User: The target is a DUF4136 domain-containing protein from Flavobacteriaceae.

Target sequence: MKTLKSIFALVSLICLVSCSSSKQTTVLDDDYKLTTVEYQAEDNSIEDLLNSYSDKSKFKKGQSLKESTFIQERERIAKLIRENKDPNFSIDQVSFEVDTTSTKNKFSVTAVVKE

Starting binder: QFKFPKKYKKAKLDGWIVLEASYNEETKTLELLLERKDPEKGKSLFLKMRIVLPNVDPDEILEDGELDIEKIKEKLKKGARIYYEYFYYN

Predicted structure:
């Protein structure tokens, strides 16, 4: 296995995550548009809860990728779970997966809740 | 895994500080650890970001054995999976 060195990893981070309008850690430019949002959890009752409230998602079909949407959505999910299933739920159990491999200039999001 | 040159330590990215970055050629994954202050909570927010480039060979994003930003940007068009893990440390 080869170990790779990088003198441009920090510069690459600026280009990959920068947006001209805000403090964002986005990788995709505004040409990429959201197609679908899915919810996954190891606990089926949590997954069912998330699916039953999917109409309240902060993600909107056709939007660009924005960090603010991730922040707002993880807060919504944490509140929903705390109120209905687990008052001690940690917001850090929420993560997101973005996939651009299926369709040119499109992305999908999966919100993942870990135990 | 690999180390950053010292001259790039403490680089700032629009309020984020890059703590670590690595590339794993077996998994084709660029991994970043970022930190910023969260003024509402009075502590740091961390982001672990993984960028998988499944259709890109490691040598396609290198220049002289080092990651090349222009090549990475070009190869993102081949598709990526990007994982965002936000967390507070404590």
């Amino acid at each position: 296995m080869k170990t790779l060195k990088s003198i441009f990893a920090l510069v690459s981070l600026i280009c990959l995550v920068s947006c001209s309008s805000s403090k964002q850690t986005t990788v995709l430019d505004d040409d990429y548009k959201l197609t679908t949002v899915e919810y996954q959890a190891e606990d089926n009752s949590i997954e069912d809860l998330l699916n039953s409230y999917s109409d309240k998602s902060k993600f909107k079909k056709g939007q660009s990728l924005k960090e603010s949407t991730f922040i707002q959505e993880r807060e919504r999910i944490a509140k929903l779970i705390r109120e209905n299933k687990d008052p001690n739920f940690s917001i850090d159990q929420v993560s997101f997966e973005v996939d651009t491999t299926s369709t040119k200039n499109k992305f999908s999001v999966t919100a993942v809740v870990k135990e | 895994q690999f180390k950053f040159p010292k001259k790039y330590k403490k680089a700032k990215l629009d309020g984020w500080i890059v703590l670590e970055a690595s590339y794993n050629e077996e998994t084709k994954t660029l991994e970043l650890l970022l930190e910023r202050k969260d003024p509402e909570k009075g502590k740091s927010l961390f982001l672990k970001m993984r960028i998988v480039l499944p259709n890109v060979d490691p040598d396609e994003i290198l220049e002289d054995g080092e990651l090349d930003i222009e090549k990475i940007k070009e190869k993102l068009k081949k598709g990526a999976r990007i994982y965002y893990e936000y967390f507070y440390y404590n």

Advisor: All structures and binding effects here are computed rather than measured, and may be mistaken.

User: What happens with glutamine in place of the binder's Lys77, a helix residue that only grazes the target's Tyr32?

Advisor: Predicted affinity is about the same, so the starting design remains the baseline. Glutamine also grazes Tyr32, although binder Arg81 loses its salt bridge to target Asp99. The lysine probably contributes little.

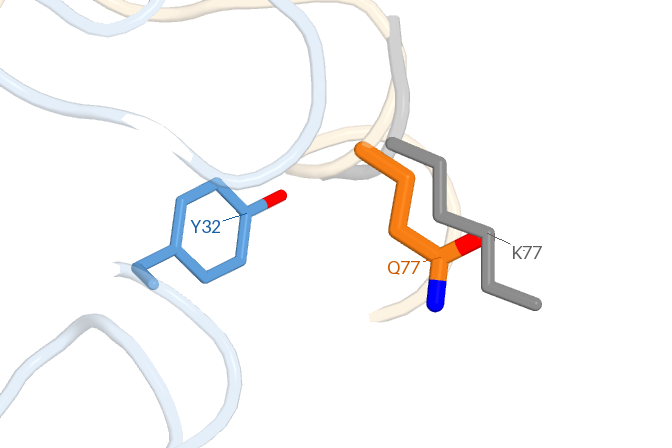
Glutamine in place of Lys77 near target Tyr32, with the old side chain gray, the new one orange and target residues blue. The close-ups each come from a single predicted structure, whose polar contacts are dashed; some don't hold up in repeat predictions, and the text doesn't count them.

User: And tyrosine in place of Glu26, a binder loop residue with no stable target contact?

Advisor: That brings a predicted loss. Tyrosine makes no lasting contact either, but the binder shifts. Its Leu13 and Met49 reach target Val27, while its Ile82 leaves Val27 and its Phe87 and Tyr88 leave target Asp92. The effect seems indirect.

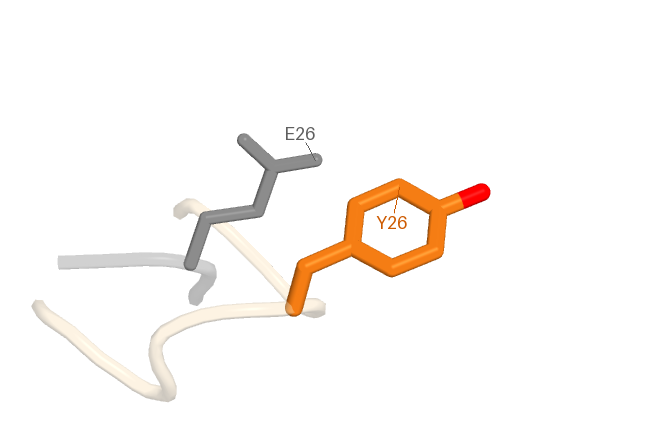
Tyrosine in place of binder Glu26.

User: What about leucine in place of Ile69 and valine in place of Leu76, both in the binder's helix? Ile69 has no steady contact, and Leu76 rests against target Val27.

Advisor: There is no appreciable predicted change, and the baseline stays. In a shifted pose, Leu69 brushes target Thr26 and Val27, while Val76 keeps the Val27 contact and hydrogen-bonds through its backbone to target Thr100. Binder Ile72 and Lys73 also reach Val27, perhaps compensating for the smaller side chain.

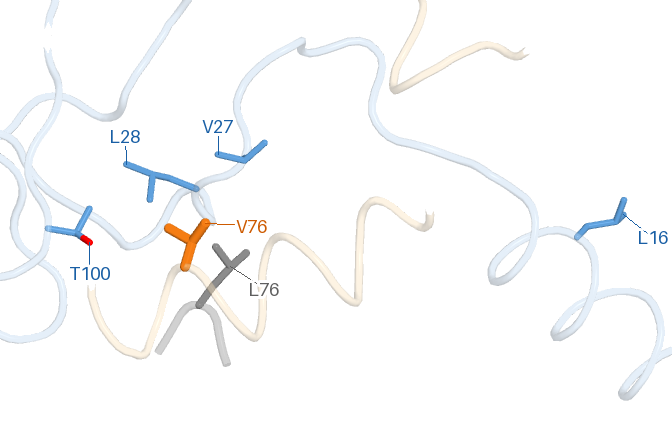
Valine in place of Leu76, with target Leu16, Val27, Leu28 and Thr100.

User: How does aspartate do in place of Glu66, a binder loop residue without a consistent target contact?

Advisor: Predicted affinity holds level, and the mutation is not kept. Aspartate retains the negative charge on a shorter side chain and likewise finds no steady partner.

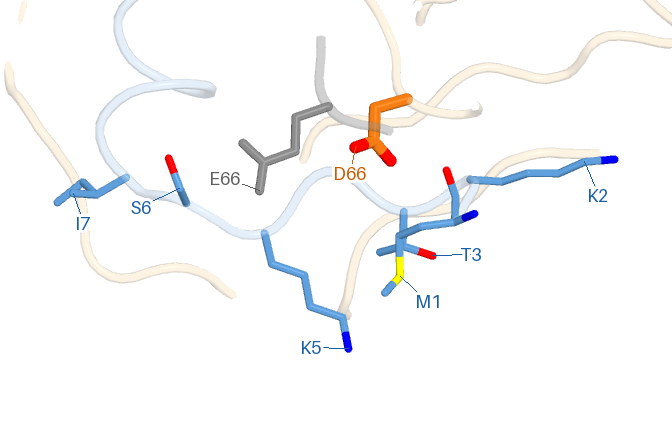
Aspartate in place of Glu66, near target Met1, Lys2, Thr3 and Ser6.

User: The binder's Leu13 sits in a loop and lies against target Ile14. What does threonine do in its place?

Advisor: It gives a predicted gain, and this variant becomes the baseline. Threonine has no stable target contact, but the binder settles differently: its Phe4, Val18 and Leu34 now meet target Val11, Ile14 and Val17, respectively. Removing the leucine may free the target's hydrophobic helix to lie against the binder's strands.

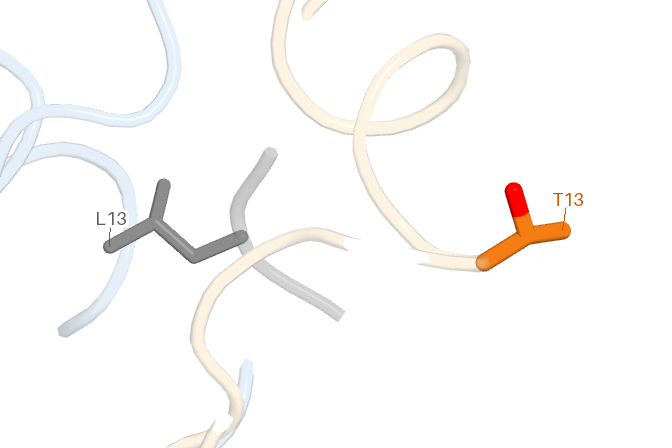
Threonine in place of binder Leu13.

User: Suppose the binder takes lysine in place of Pro5 and arginine in place of Lys77. Pro5, in a loop, has no steady contact in this baseline, and Lys77 skims target Tyr32.

Advisor: Predicted affinity is higher, so both mutations join Thr13 in the baseline. Lys5 finds no regular partner. Arg77 forms salt bridges with target Asp29 and Asp31, lies against Tyr32 and hydrogen-bonds to Asn105. Binder Trp16 also gains contacts with target Ser22, Lys23 and Gln24, though the recent Val11 and Val17 contacts go.

Arginine's broad, charged tip may span this acidic patch better than lysine or glutamine can, but the credit cannot be divided between the two mutations.

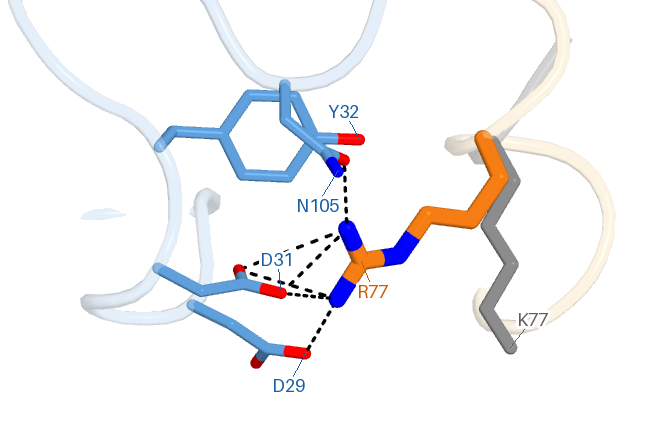
Arginine in place of Lys77, with target Asp29, Asp31, Tyr32 and Asn105.

User: What about tyrosine in place of Glu40 with histidine in place of Leu47? The binder's Glu40 is in a loop with no stable contact, and its Leu47, on a strand, sits against target Thr25.

Advisor: The predicted loss is large, and no reliable binding pose emerges. Polar histidine may be a poor substitute for leucine against Thr25, but this pair alone cannot show which mutation is responsible.

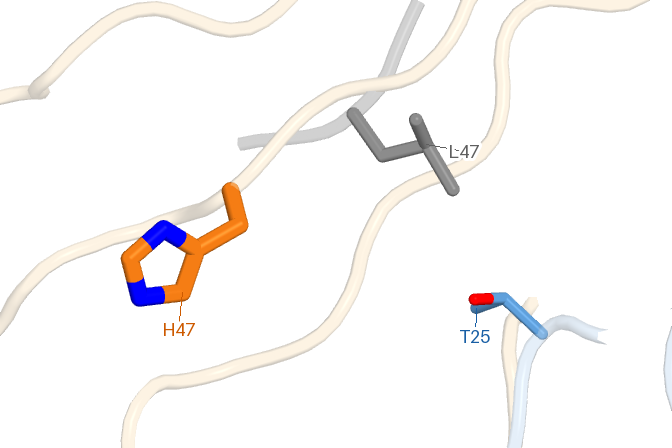
Histidine in place of Leu47, beside target Thr25.

User: And asparagine in place of Lys10, a binder loop residue with no lasting hold on the target?

Advisor: Predicted affinity is lower. Asparagine has no steady contact either, yet the pose moves: binder Asp14 loses a salt bridge to target Lys23, and binder Trp16 loses its contacts with Ser22 and Lys23. Lys10 may help position the loop that carries them.

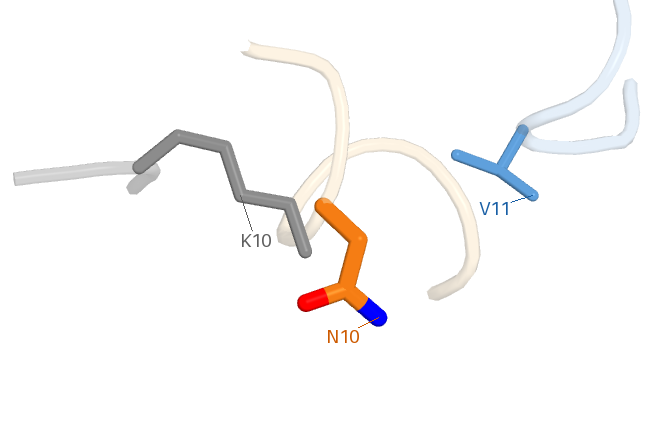
Asparagine in place of Lys10, near target Val11.

User: What does tyrosine do in place of the binder's Trp16? This loop residue makes a backbone hydrogen bond with target Ser22, lies against Lys23, Gln24, Thr25 and Glu67, and hydrogen-bonds to Glu67.

Advisor: Predicted affinity is much lower, and the binder has no convincing placement. Tyrosine is aromatic too, but its single ring probably cannot cover the same surface, and its hydroxyl would offer a hydrogen bond from a different spot than tryptophan's ring nitrogen.

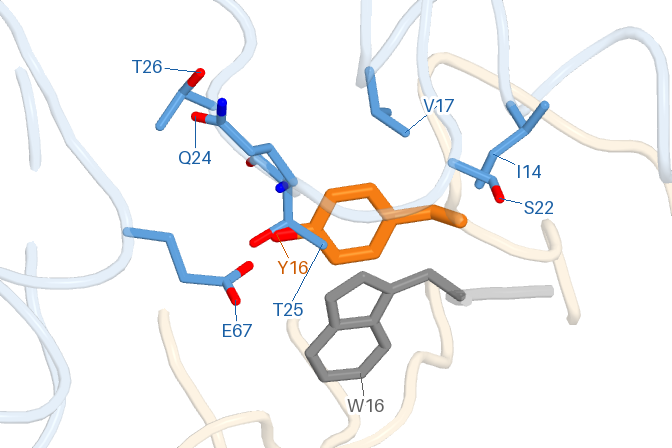
Tyrosine in place of Trp16, with target Ser22, Gln24, Thr25 and Glu67.

User: Take asparagine in place of Asp14 and lysine in place of Pro54, both in binder loops. Asp14 has the salt bridge to target Lys23, and Pro54 just brushes target Thr101.

Advisor: This variant shows a large predicted loss, with no dependable pose. Asparagine lacks the charge that pairs with Lys23, and removing proline could loosen its loop. Either could be the cause.

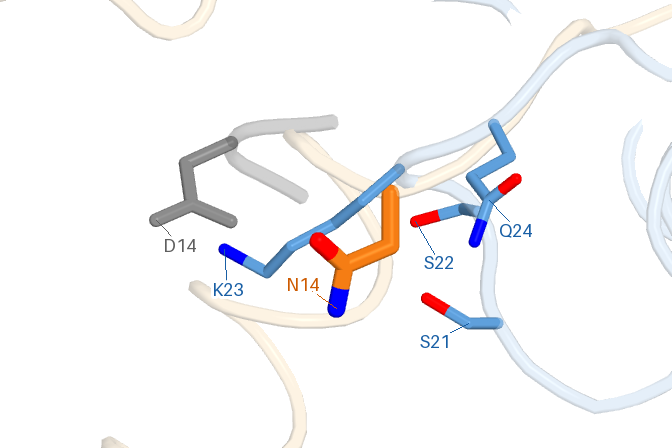
Asparagine in place of Asp14, with target Ser21, Ser22, Lys23 and Gln24.

User: What if asparagine in place of Asp14, the partner of target Lys23, comes with isoleucine in place of Leu76, which rests on target Val27?

Advisor: Predicted affinity again falls steeply, and the pose is uncertain. Valine, branched like isoleucine, was tolerated at position 76, though in an earlier baseline and alongside another mutation. That points tentatively toward Asn14.

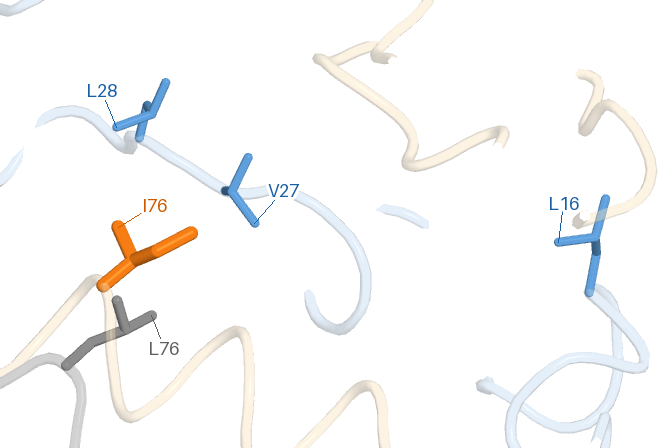
Isoleucine in place of Leu76, with target Leu16, Val27 and Leu28.

User: How about lysine in place of Arg36? From a binder strand, the arginine forms a salt bridge with target Glu67 and hydrogen-bonds to the backbone of target Lys23.

Advisor: The prediction is essentially unchanged, and the baseline keeps arginine. Lysine only skims Glu67. Binder Thr13 gains contact with target Ile14, while the links from binder Phe4, Asp14 and Trp16 to target Leu10, Lys23 and Ser22, respectively, disappear. The contacts do not explain this tolerance, but it suggests that the Asp14 salt bridge is not always essential.

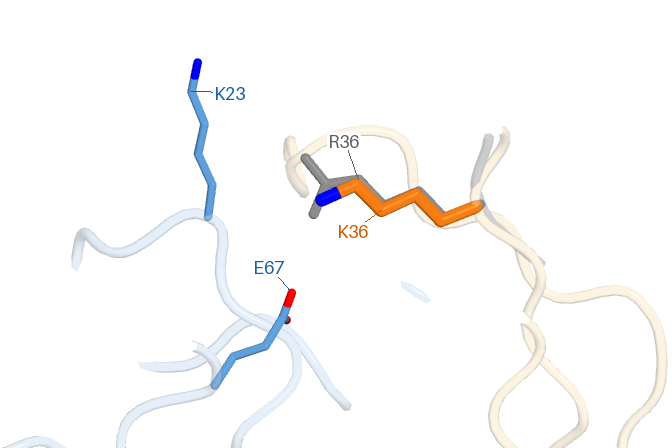
Lysine in place of Arg36, with target Lys23 and Glu67.

User: And asparagine in place of Asp14 with leucine in place of Pro58? The aspartate pairs with target Lys23, while the proline sits in a binder loop without steady contact.

Advisor: A large predicted loss follows, with no trustworthy pose. Asn14 is the common thread with two earlier variants, though it is never tested alone. Aspartate might matter for the loop's shape as well as for its salt bridge.

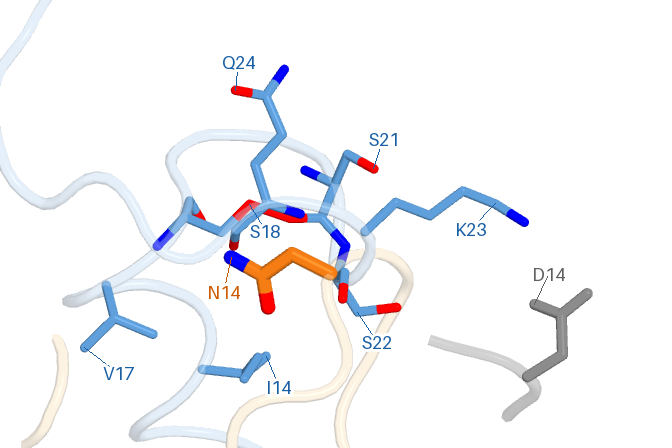
Asparagine in place of Asp14, with target Val17, Ser21, Ser22 and Lys23.

User: The binder's Ala80, in a loop, hydrogen-bonds through its backbone to target Thr100. What happens with lysine in its place?

Advisor: Predicted affinity drops sharply, and no clear pose is found. Lysine has the same backbone groups, so the likely trouble is its long, charged side chain, which may crowd this close approach to the target's loop.

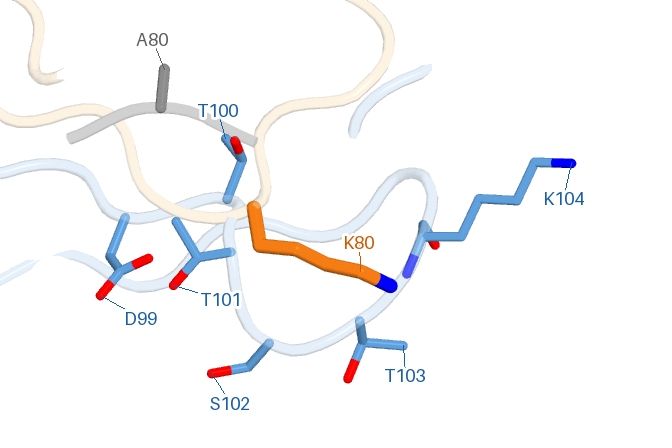
Lysine in place of Ala80, with target Asp99, Thr100, Thr101 and Lys104.

User: What about histidine in place of Leu47 and alanine in place of Met49, on the same binder strand? Leu47 touches target Thr25, and Met49 lies against Val17, Thr25 and Val27.

Advisor: Together they cause a large predicted loss and leave the pose unresolved. One adds polarity and the other removes bulk, probably disrupting the nonpolar surface under Thr25 and Val27. Alanine's own share is unknown.

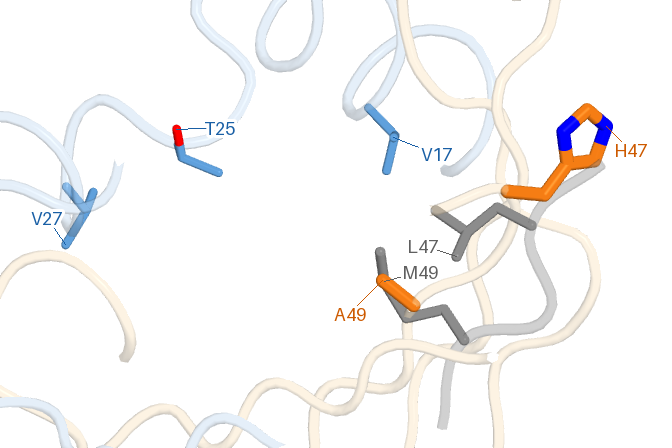
Histidine in place of Leu47 and alanine in place of Met49, with target Val17, Thr25 and Val27.

User: How does arginine fare in place of Lys43, a binder strand residue with no stable target contact?

Advisor: Predicted affinity is far lower. Arginine also lacks a steady partner, and the binder shifts. Its Leu45 meets target Ile71 and its Lys73 pairs with target Asp29, but its Phe4, Asp14 and Trp16 lose their links to Leu10, Lys23 and Ser22. The same links vanish with Lys36 at no clear predicted cost, so they do not account for this drop.

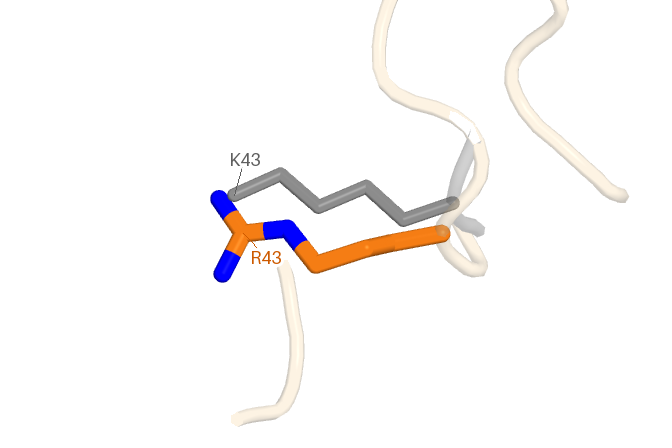
Arginine in place of binder Lys43.

User: What does histidine in place of Leu47, the residue against target Thr25, do by itself?

Advisor: Alone it produces a large predicted loss, with no credible pose, which is enough to account for both earlier pairs containing it. A flat, polar ring probably cannot reproduce leucine's hydrophobic fit against Thr25.

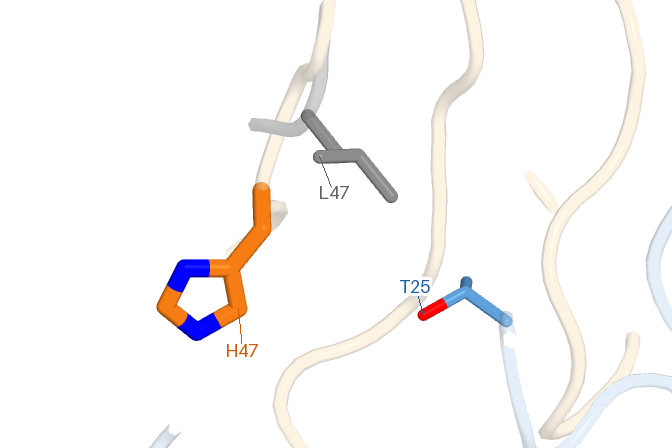
Histidine in place of Leu47, next to target Thr25.

User: And asparagine in place of Asp14 together with histidine in place of Leu47, changing the residues that meet target Lys23 and Thr25?

Advisor: Predicted affinity is much lower, with no reliable pose. Since His47 does that alone, this variant adds little evidence about Asn14.

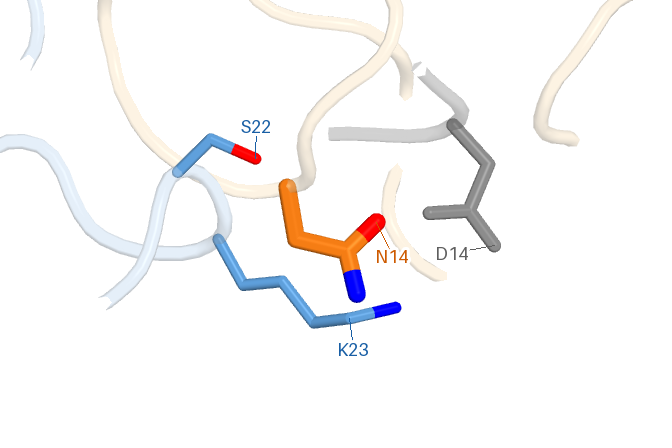
Asparagine in place of Asp14, with target Ser22 and Lys23.

User: Which design comes out best overall?

Advisor: The baseline carrying lysine in place of Pro5, threonine in place of Leu13 and arginine in place of Lys77. Its predicted affinity is higher than the starting design's, and its interface is modelled with confidence.

Its sequence is: QFKFKKKYKKAKTDGWIVLEASYNEETKTLELLLERKDPEKGKSLFLKMRIVLPNVDPDEILEDGELDIEKIKEKLRKGARIYYEYFYYN

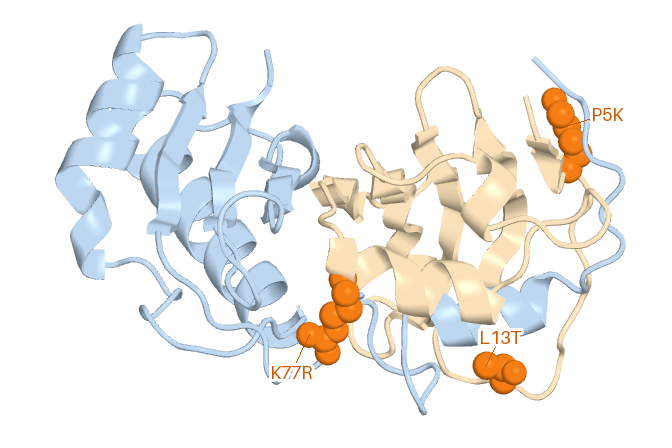
The whole final complex, with the target pale blue, the binder pale orange and the side chains that differ from the start as orange spheres.

User: So what does this target want from a binder?

Advisor: The predictions favor tryptophan at binder position 16, spanning target Ser22 to Thr25 and Glu67, and leucine at 47 against Thr25, with hydrophobic Met49 and Leu76 meeting Val27. Position 80 appears to need a small side chain beside target Thr100. Threonine is favored over leucine at 13. Arginine at 77, facing target Asp29 and Asp31, and aspartate at 14, facing Lys23, are also favored, though the evidence comes from paired mutations.

Other modelled contacts go untested. Binder Ile82 and Tyr84 pair through their backbones with target Val98 and Phe96, and binder Tyr86 lies against Phe70, Ile71 and Arg74. Binder Phe4, Val18 and Leu32 offer nonpolar side chains to the target's hydrophobic helix.

The predictions argue against tyrosine at 16, histidine at 47, lysine at 80 and probably asparagine at 14. Positions without target contacts also call for care, since tyrosine at 26, asparagine at 10 and arginine at 43 each shift the pose and lower predicted affinity.